# Designing a minibinder against a bacterial NFACT RNA-binding domain

This site on a bacterial NFACT RNA-binding domain-containing protein posed a mixed chemical problem. Its loops placed lysines and arginines beside aromatic and aliphatic side chains, so a binder had to cover nonpolar surface while leaving the neighbouring charges solvated or paired.

Target sequence: MHLSPDGYQVLVGENAEANDYLLTRVARPNDWWLHVRAGTGAHVIIRTNNQPERVPRRTLEFAAKLAAQNSADRHAHIVEVDYTLRKYVRKPKGAPSGFALYTHEKTLAVRPNAP

Starting binder, 94 residues: SQEEEDEVEKRIVRKLVEVGKVFVPNLDGETRREMERILDRLEEIFKRDGPISELEAITDSPAFERNMRRLFRKLPKDMAEAFKKRYGIADFGQ

In silico complex, binder last:
């Protein structure tokens, strides 16, 4: 568990089973969900207390950096990270742990290795 | 709202159909035939703007679940990665 510079709780899945648990058991419908675009990596949840619109850009970037750092793209200079609300994320039946489809996403570009 | 939830579900099922249309032709045997039938049924429902309940009857079925598991076991890794890049698919990967 992490705290953003703005005091938001940020949760990072450490493996496929943890990603699945975060998605299906922990995240609430109006929490932010983040994942690197088109790749393998951690699911990241920002706890929004049902007020996702109040989460500042800096906290979104903080969470996106965590997603990029915990992904297959962690050594790239710039990584694109998708974010959407948990309520727009779905796990199809029969899909492996940690697999999810999502819609309504927006995208951030972050530098996983910058200070 | 229920209408918003239904729209989300329809968008997700549309992505599943698009996934299937790219990867199912690379399968063979019964799994390919079963997946083709599933995709054809889903596509037909979309064409007539059918209700979400008809889509869910398919995507919640044991046959769908079984064939999705077979698909993921048989999908070539390089093809799966290229597809994930195009369709907003999160993957466990770790």
């Amino acid at each position: 568990m992490h705290l953003s510079p703005d005091g938001y709780q940020v949760l990072v899945g450490e493996n496929a089973e943890a990603n699945d648990y975060l998605l299906t058991r922990v995240a609430r419908p109006n929490d932010w969900w983040l994942h690197v675009r088109a790749g393998t990596g951690a699911h990241v949840i920002i706890r929004t207390n049902n007020q996702p619109e109040r989460v500042p850009r800096r906290t979104l970037e903080f969470a996106a950096k965590l997603a990029a750092q915990n992904s297959a793209d962690r050594h790239a200079h710039i990584v694109e990270v998708d974010y959407t609300l948990r309520k727009y994320v779905r796990k199809p039946k029969g899909a492996p742990s940690g697999f999810a489809l999502y819609t309504h996403e927006k995208t951030l570009a972050v530098r996983p290795n910058a200070p | 709202s229920q209408e918003e939830e239904d729209e989300v579900e329809k968008r997700i099922v549309r992505k599943l159909v698009e996934v299937g249309k790219v990867f199912v032709p690379n399968l063979d045997g019964e799994t390919r035939r079963e997946m083709e039938r599933i995709l054809d049924r889903l596509e037909e429902i979309f064409k007539r703007d059918g209700p979400i309940s008809e889509l869910e009857a398919i995507t919640d079925s044991p046959a769908f679940e079984r064939n999705m598991r077979r698909l993921f076991r048989k999908l070539p890794k390089d093809m799966a990665e290229a597809f994930k890049k195009r369709y907003g698919i999160a993957d466990f990967g770790q």

All structures were computed, and each mutation's effect was inferred from a prediction of the interface rather than measured. Each mutant was built on the best design so far, called the reference.

## V19I

When V19I was introduced into the starting binder, predicted binding improved. V19, on helix 1, had no persistent target contact, whereas isoleucine reached target L101. Its extra carbon probably extended the hydrophobic patch formed by binder I12, L16 and I89, although contacts also shifted elsewhere, including new salt bridges from binder E4 and D60 to target K87 and K93. This mutant became the reference.

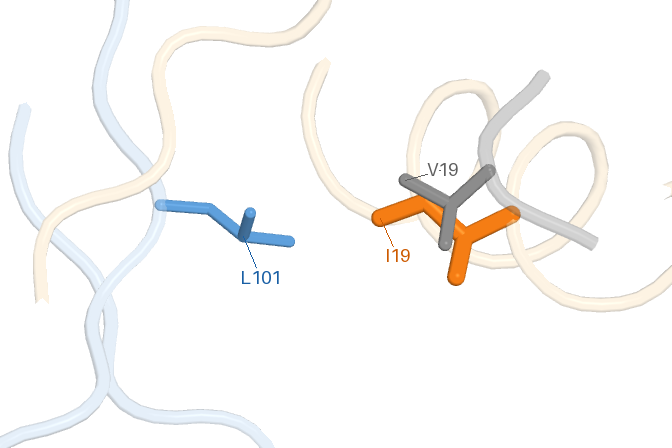
V19I beside target L101, with the old side chain in gray, the new one in orange and the target in blue. Only one of the repeated predictions is pictured each time, with dashes for its possible hydrogen bonds; the text counts only contacts that most of the models share.

## V8Q

V8Q gave a large loss of predicted affinity. Valine on helix 1 had rested against target Y88. Glutamine kept that contact and hydrogen-bonded to the Y88 backbone and target T103, but binder E4 and E5 lost their polar links to target K87, Y88 and R90. The longer side chain may have fitted poorly here despite its hydrogen bonds.

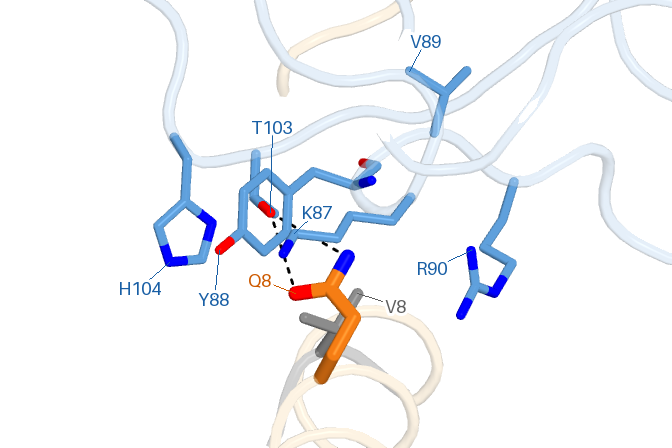
V8Q with target K87, Y88, V89, R90, T103 and H104.

## E4D and K15P

The E4D/K15P mutant lost much of its predicted affinity. On helix 1, E4 had engaged target K87 and Y88, and K15 had hydrogen-bonded to the backbone of target Y102. The mutant could not be placed reliably, leaving no new contacts to interpret. Proline plausibly disrupted the helix, and aspartate has less reach than glutamate, but their effects were not separated.

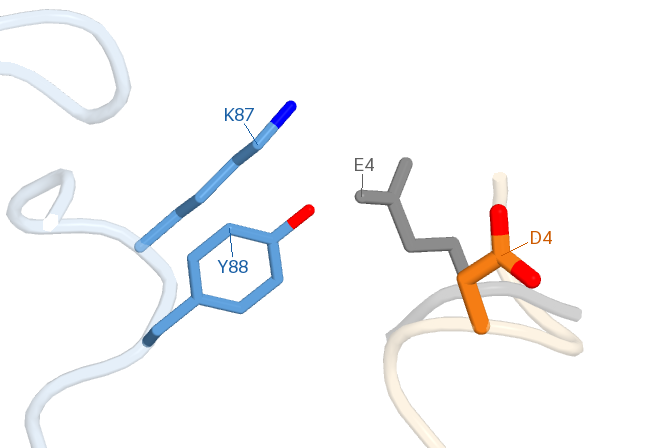
E4D with target K87 and Y88.

## E4Y and F92L

Here E4Y and F92L were examined together, and modelled binding was diminished. Tyrosine preserved the contacts with target Y88 but gave up the salt bridge to K87. In the binder's C-terminal loop, F92 had covered target E14, N15, A16, G41 and A42, while leucine missed E14 and A42. Either the lost charge pair or the reduced coverage could have been responsible.

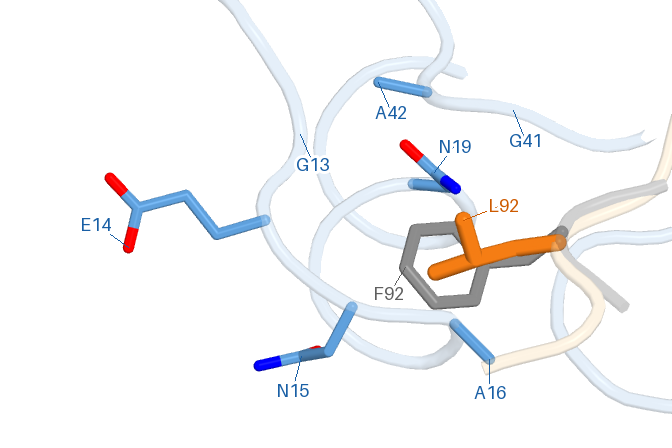
F92L with target residues including E14, N15, A16, G41 and A42.

## E4Y, E5Q and E9F

The computed outcome of E4Y, E5Q and E9F was a strongly destabilized complex. The three helix 1 glutamates had formed salt bridges, E4 with target K87 and the others with target R90. Afterwards, binder Y4 engaged target Y88 and H104, Q5 hydrogen-bonded to R90, and F9 found no lasting partner. Neutral contacts apparently could not replace the acidic cluster facing this basic loop.

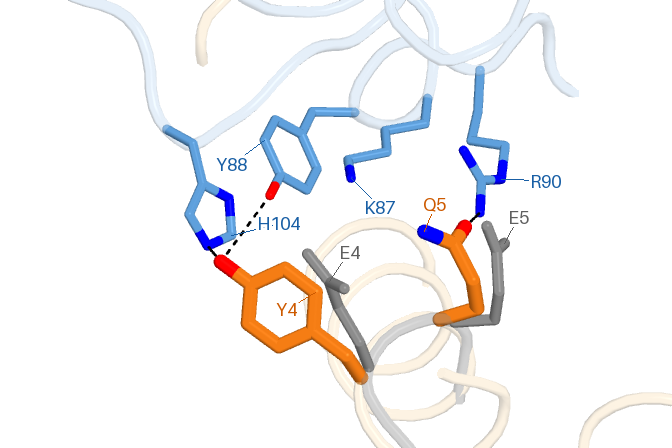
E4Y and E5Q with target K87, Y88, R90 and H104.

## V8A

When V8A was introduced into the reference, predicted binding was essentially unchanged, and the mutation was not kept. Alanine still touched target Y88. The polar links lost with V8Q disappeared here too, although binder E5 found a new salt bridge to target K87. Those losses alone therefore seemed insufficient to explain V8Q, and position 8 may simply have tolerated shrinking better than lengthening.

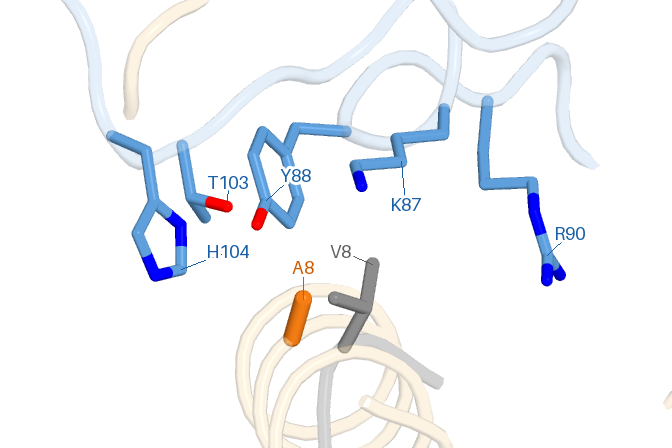
V8A with target K87, Y88, R90, T103 and H104.

## D60S

D60S left predicted affinity level with the reference. Aspartate on helix 3 had paired with target K93, which serine only grazed. The salt bridge probably contributed little, as often happens when water competes for both charges. D60 stayed.

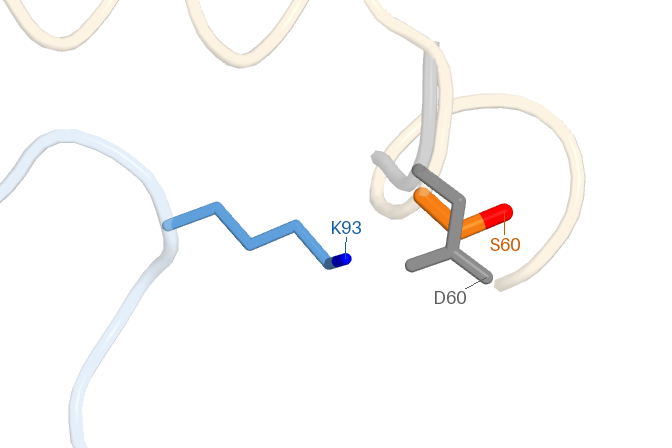
D60S beside target K93.

## D60E

The D60E mutant kept its predicted affinity. Glutamate maintained the salt bridge to target K93 with one more methylene. Together with D60S, this suggested that neither charge nor reach mattered much here, and the reference stood.

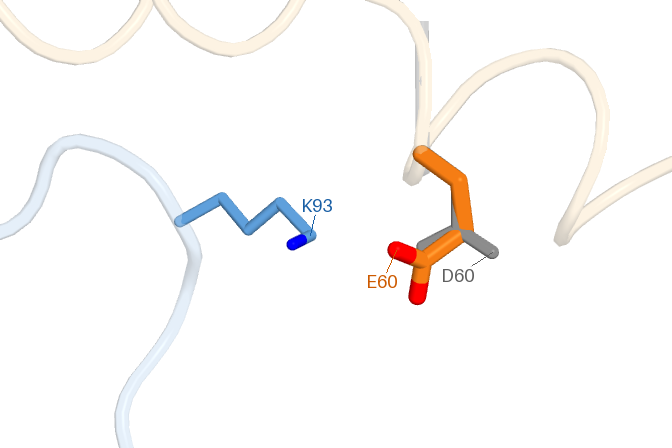
D60E beside target K93.

## E65A and F92A

Here E65A and F92A were examined, and modelled binding was largely unaffected. On helix 4, alanine touched target K93 as glutamate had. Binder A92 gave up the phenylalanine's contacts but settled against target N19 and G98, making a backbone hydrogen bond with G98. That alternative arrangement may have compensated for the missing ring. Neither mutation was carried forward.

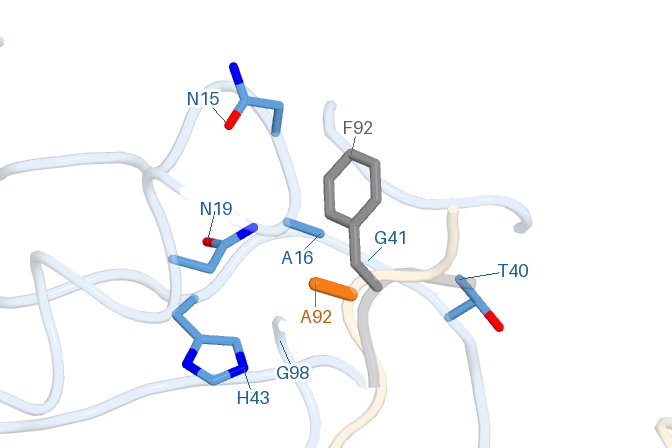
F92A with target residues including N15, A16, N19, G41 and G98.

## I12E

I12E was predicted to destabilize the complex severely. Isoleucine on helix 1 had lain against target R90 and L101, and no trustworthy binding mode emerged with glutamate. A nearby arginine can make an acid look attractive, but the likely cost was burying a charge in the hydrophobic patch around L101.

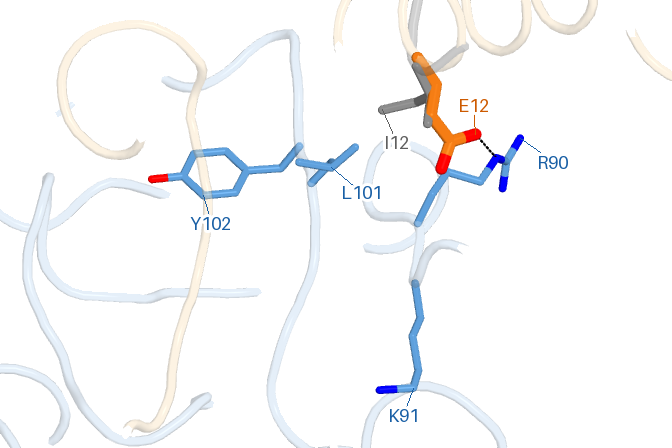
I12E with target R90, K91, L101 and Y102.

## R11E and E81F

When R11E and E81F were introduced, predicted binding improved. On helix 1, glutamate kept arginine's hydrogen bond and packing with target T103 but lost its contact with H104. On helix 5, phenylalanine leaned on target A38, as glutamate had. These contacts did not explain the gain. Less positive charge near the basic loop or better nonpolar cover of A38 might have helped. Both mutations joined V19I in the reference.

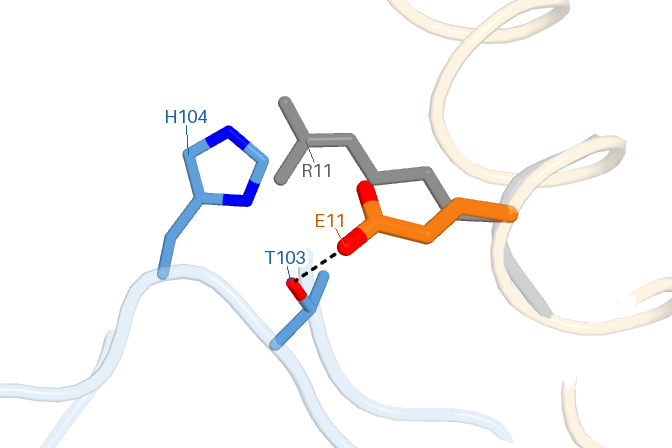
R11E with target T103 and H104.

## R69A and K84M

R69A with K84M produced a large drop in predicted affinity. Position 69, on helix 4, only brushed target G94 before and after. On helix 5, methionine kept lysine's contact with target A38 and added G39. Elsewhere, binder I19 lost target L101, and binder F72 lost target P92 and G94. This loosened packing may have contributed, but neither mutation could be singled out.

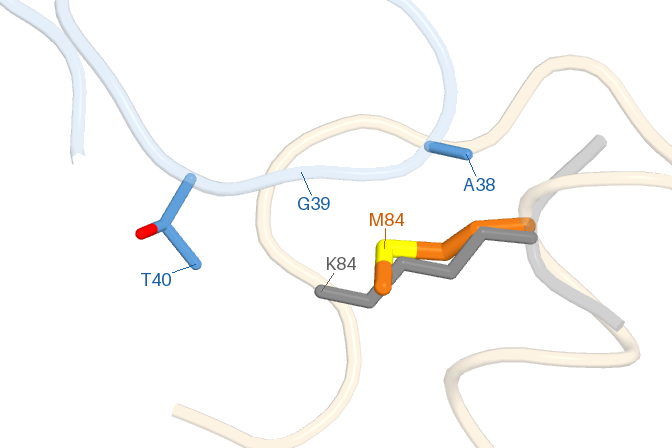
K84M with target A38, G39 and T40.

## G20A

The G20A mutant retained about the same predicted affinity. Neither residue at this helix 1 position made lasting contact with the target. Alanine generally favors helices more than glycine, but no benefit showed at the interface, so G20 remained.

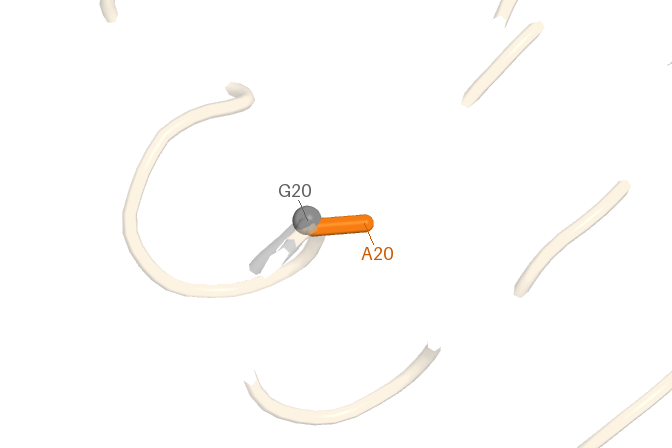
G20A, with no target residue near enough to be drawn.

## V8T and E11V

Here V8T and E11V were examined, and computed binding hardly moved. Threonine, similar in shape to valine, still sat against target Y88, consistent with position 8 accepting compact residues. Binder V11 touched target T103 without glutamate's hydrogen bond, suggesting that bond was dispensable. Neither mutation was kept.

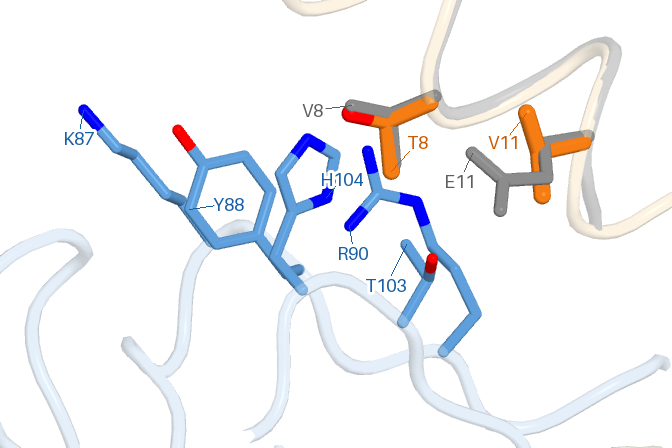
V8T and E11V with target K87, Y88, R90, T103 and H104.

## I12M and F92L

The predicted outcome of I12M with F92L was a complex of similar stability, so the reference stood. Methionine kept target R90 and L101 and added Y102 and T103, while binder I19 lost L101. Binder L92 again covered less than phenylalanine. This hinted that E4Y had driven the earlier E4Y/F92L loss, although methionine could have masked a cost of leucine.

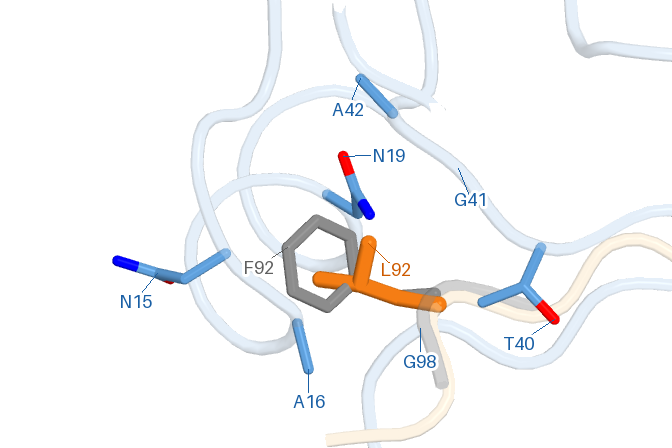
F92L with target residues including N15, A16, G41 and A42.

## R33E, K47E and F81R

When R33E, K47E and F81R were introduced, predicted binding improved. Positions 33 and 47, on helix 2, had no persistent target contacts in either form. Binder R81 kept the packing against target A38, hydrogen-bonded to its backbone and formed a salt bridge with target D73. That offered a direct explanation, but the two charge reversals could also have helped through longer-range attraction to the basic site. All three were kept.

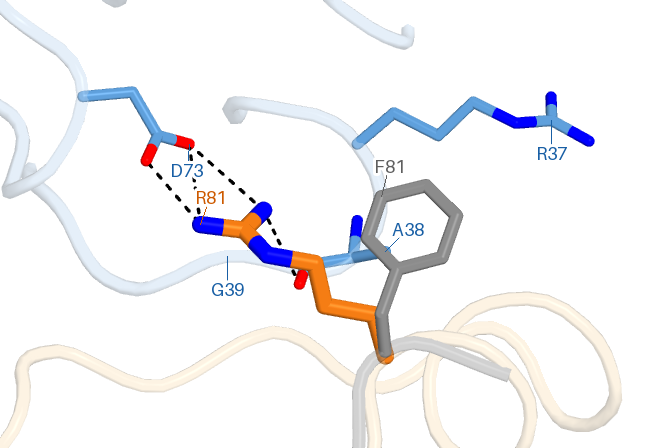
F81R with target R37, A38, G39 and D73.

## The final design: R11E, V19I, R33E, K47E and E81R

That last mutant was the best overall, with a confidently modelled interface and far better predicted binding than the start.

Final sequence: SQEEEDEVEKEIVRKLVEIGKVFVPNLDGETREEMERILDRLEEIFERDGPISELEAITDSPAFERNMRRLFRKLPKDMARAFKKRYGIADFGQ

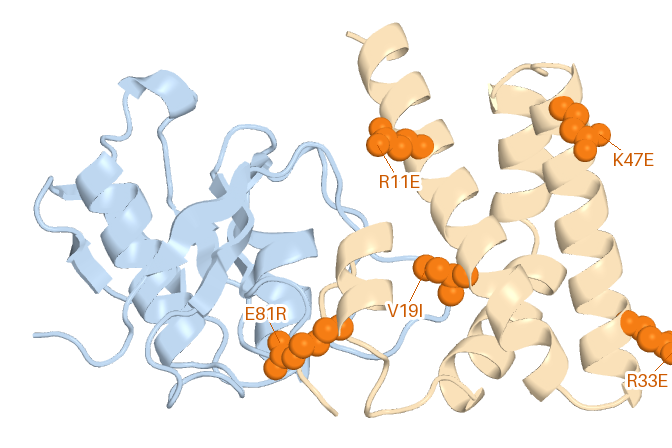
The final complex, with the target in pale blue, the binder in pale orange and side chains that differ from the start as orange spheres.

## What this target wanted from a binder

The predictions favored a hydrophobic core around target L101, F99 and P92, supplied by binder I12, L16, I19, F72 and I89. Isoleucine outperformed valine at position 19, and position 12 appeared to need a nonpolar residue. The binder's loop at positions 88 to 91 added backbone hydrogen bonds to target Y102, A100, H35 and G41, although that stretch was never mutated.

Around the core, the favored designs had acids at binder positions 4 and 9 facing target K87 and R90, a compact residue at 8, and, in the best design, arginine at 81 reaching target A38 and D73. Binder positions 11, 20, 60, 65 and 92 appeared more permissive, though several were tested only in combination.

The predictions argued against an acid at binder position 12, glutamine at 8 and neutralizing the helix 1 acidic cluster. They also disfavored the pairs E4D/K15P, E4Y/F92L and R69A/K84M, without isolating either member of any pair.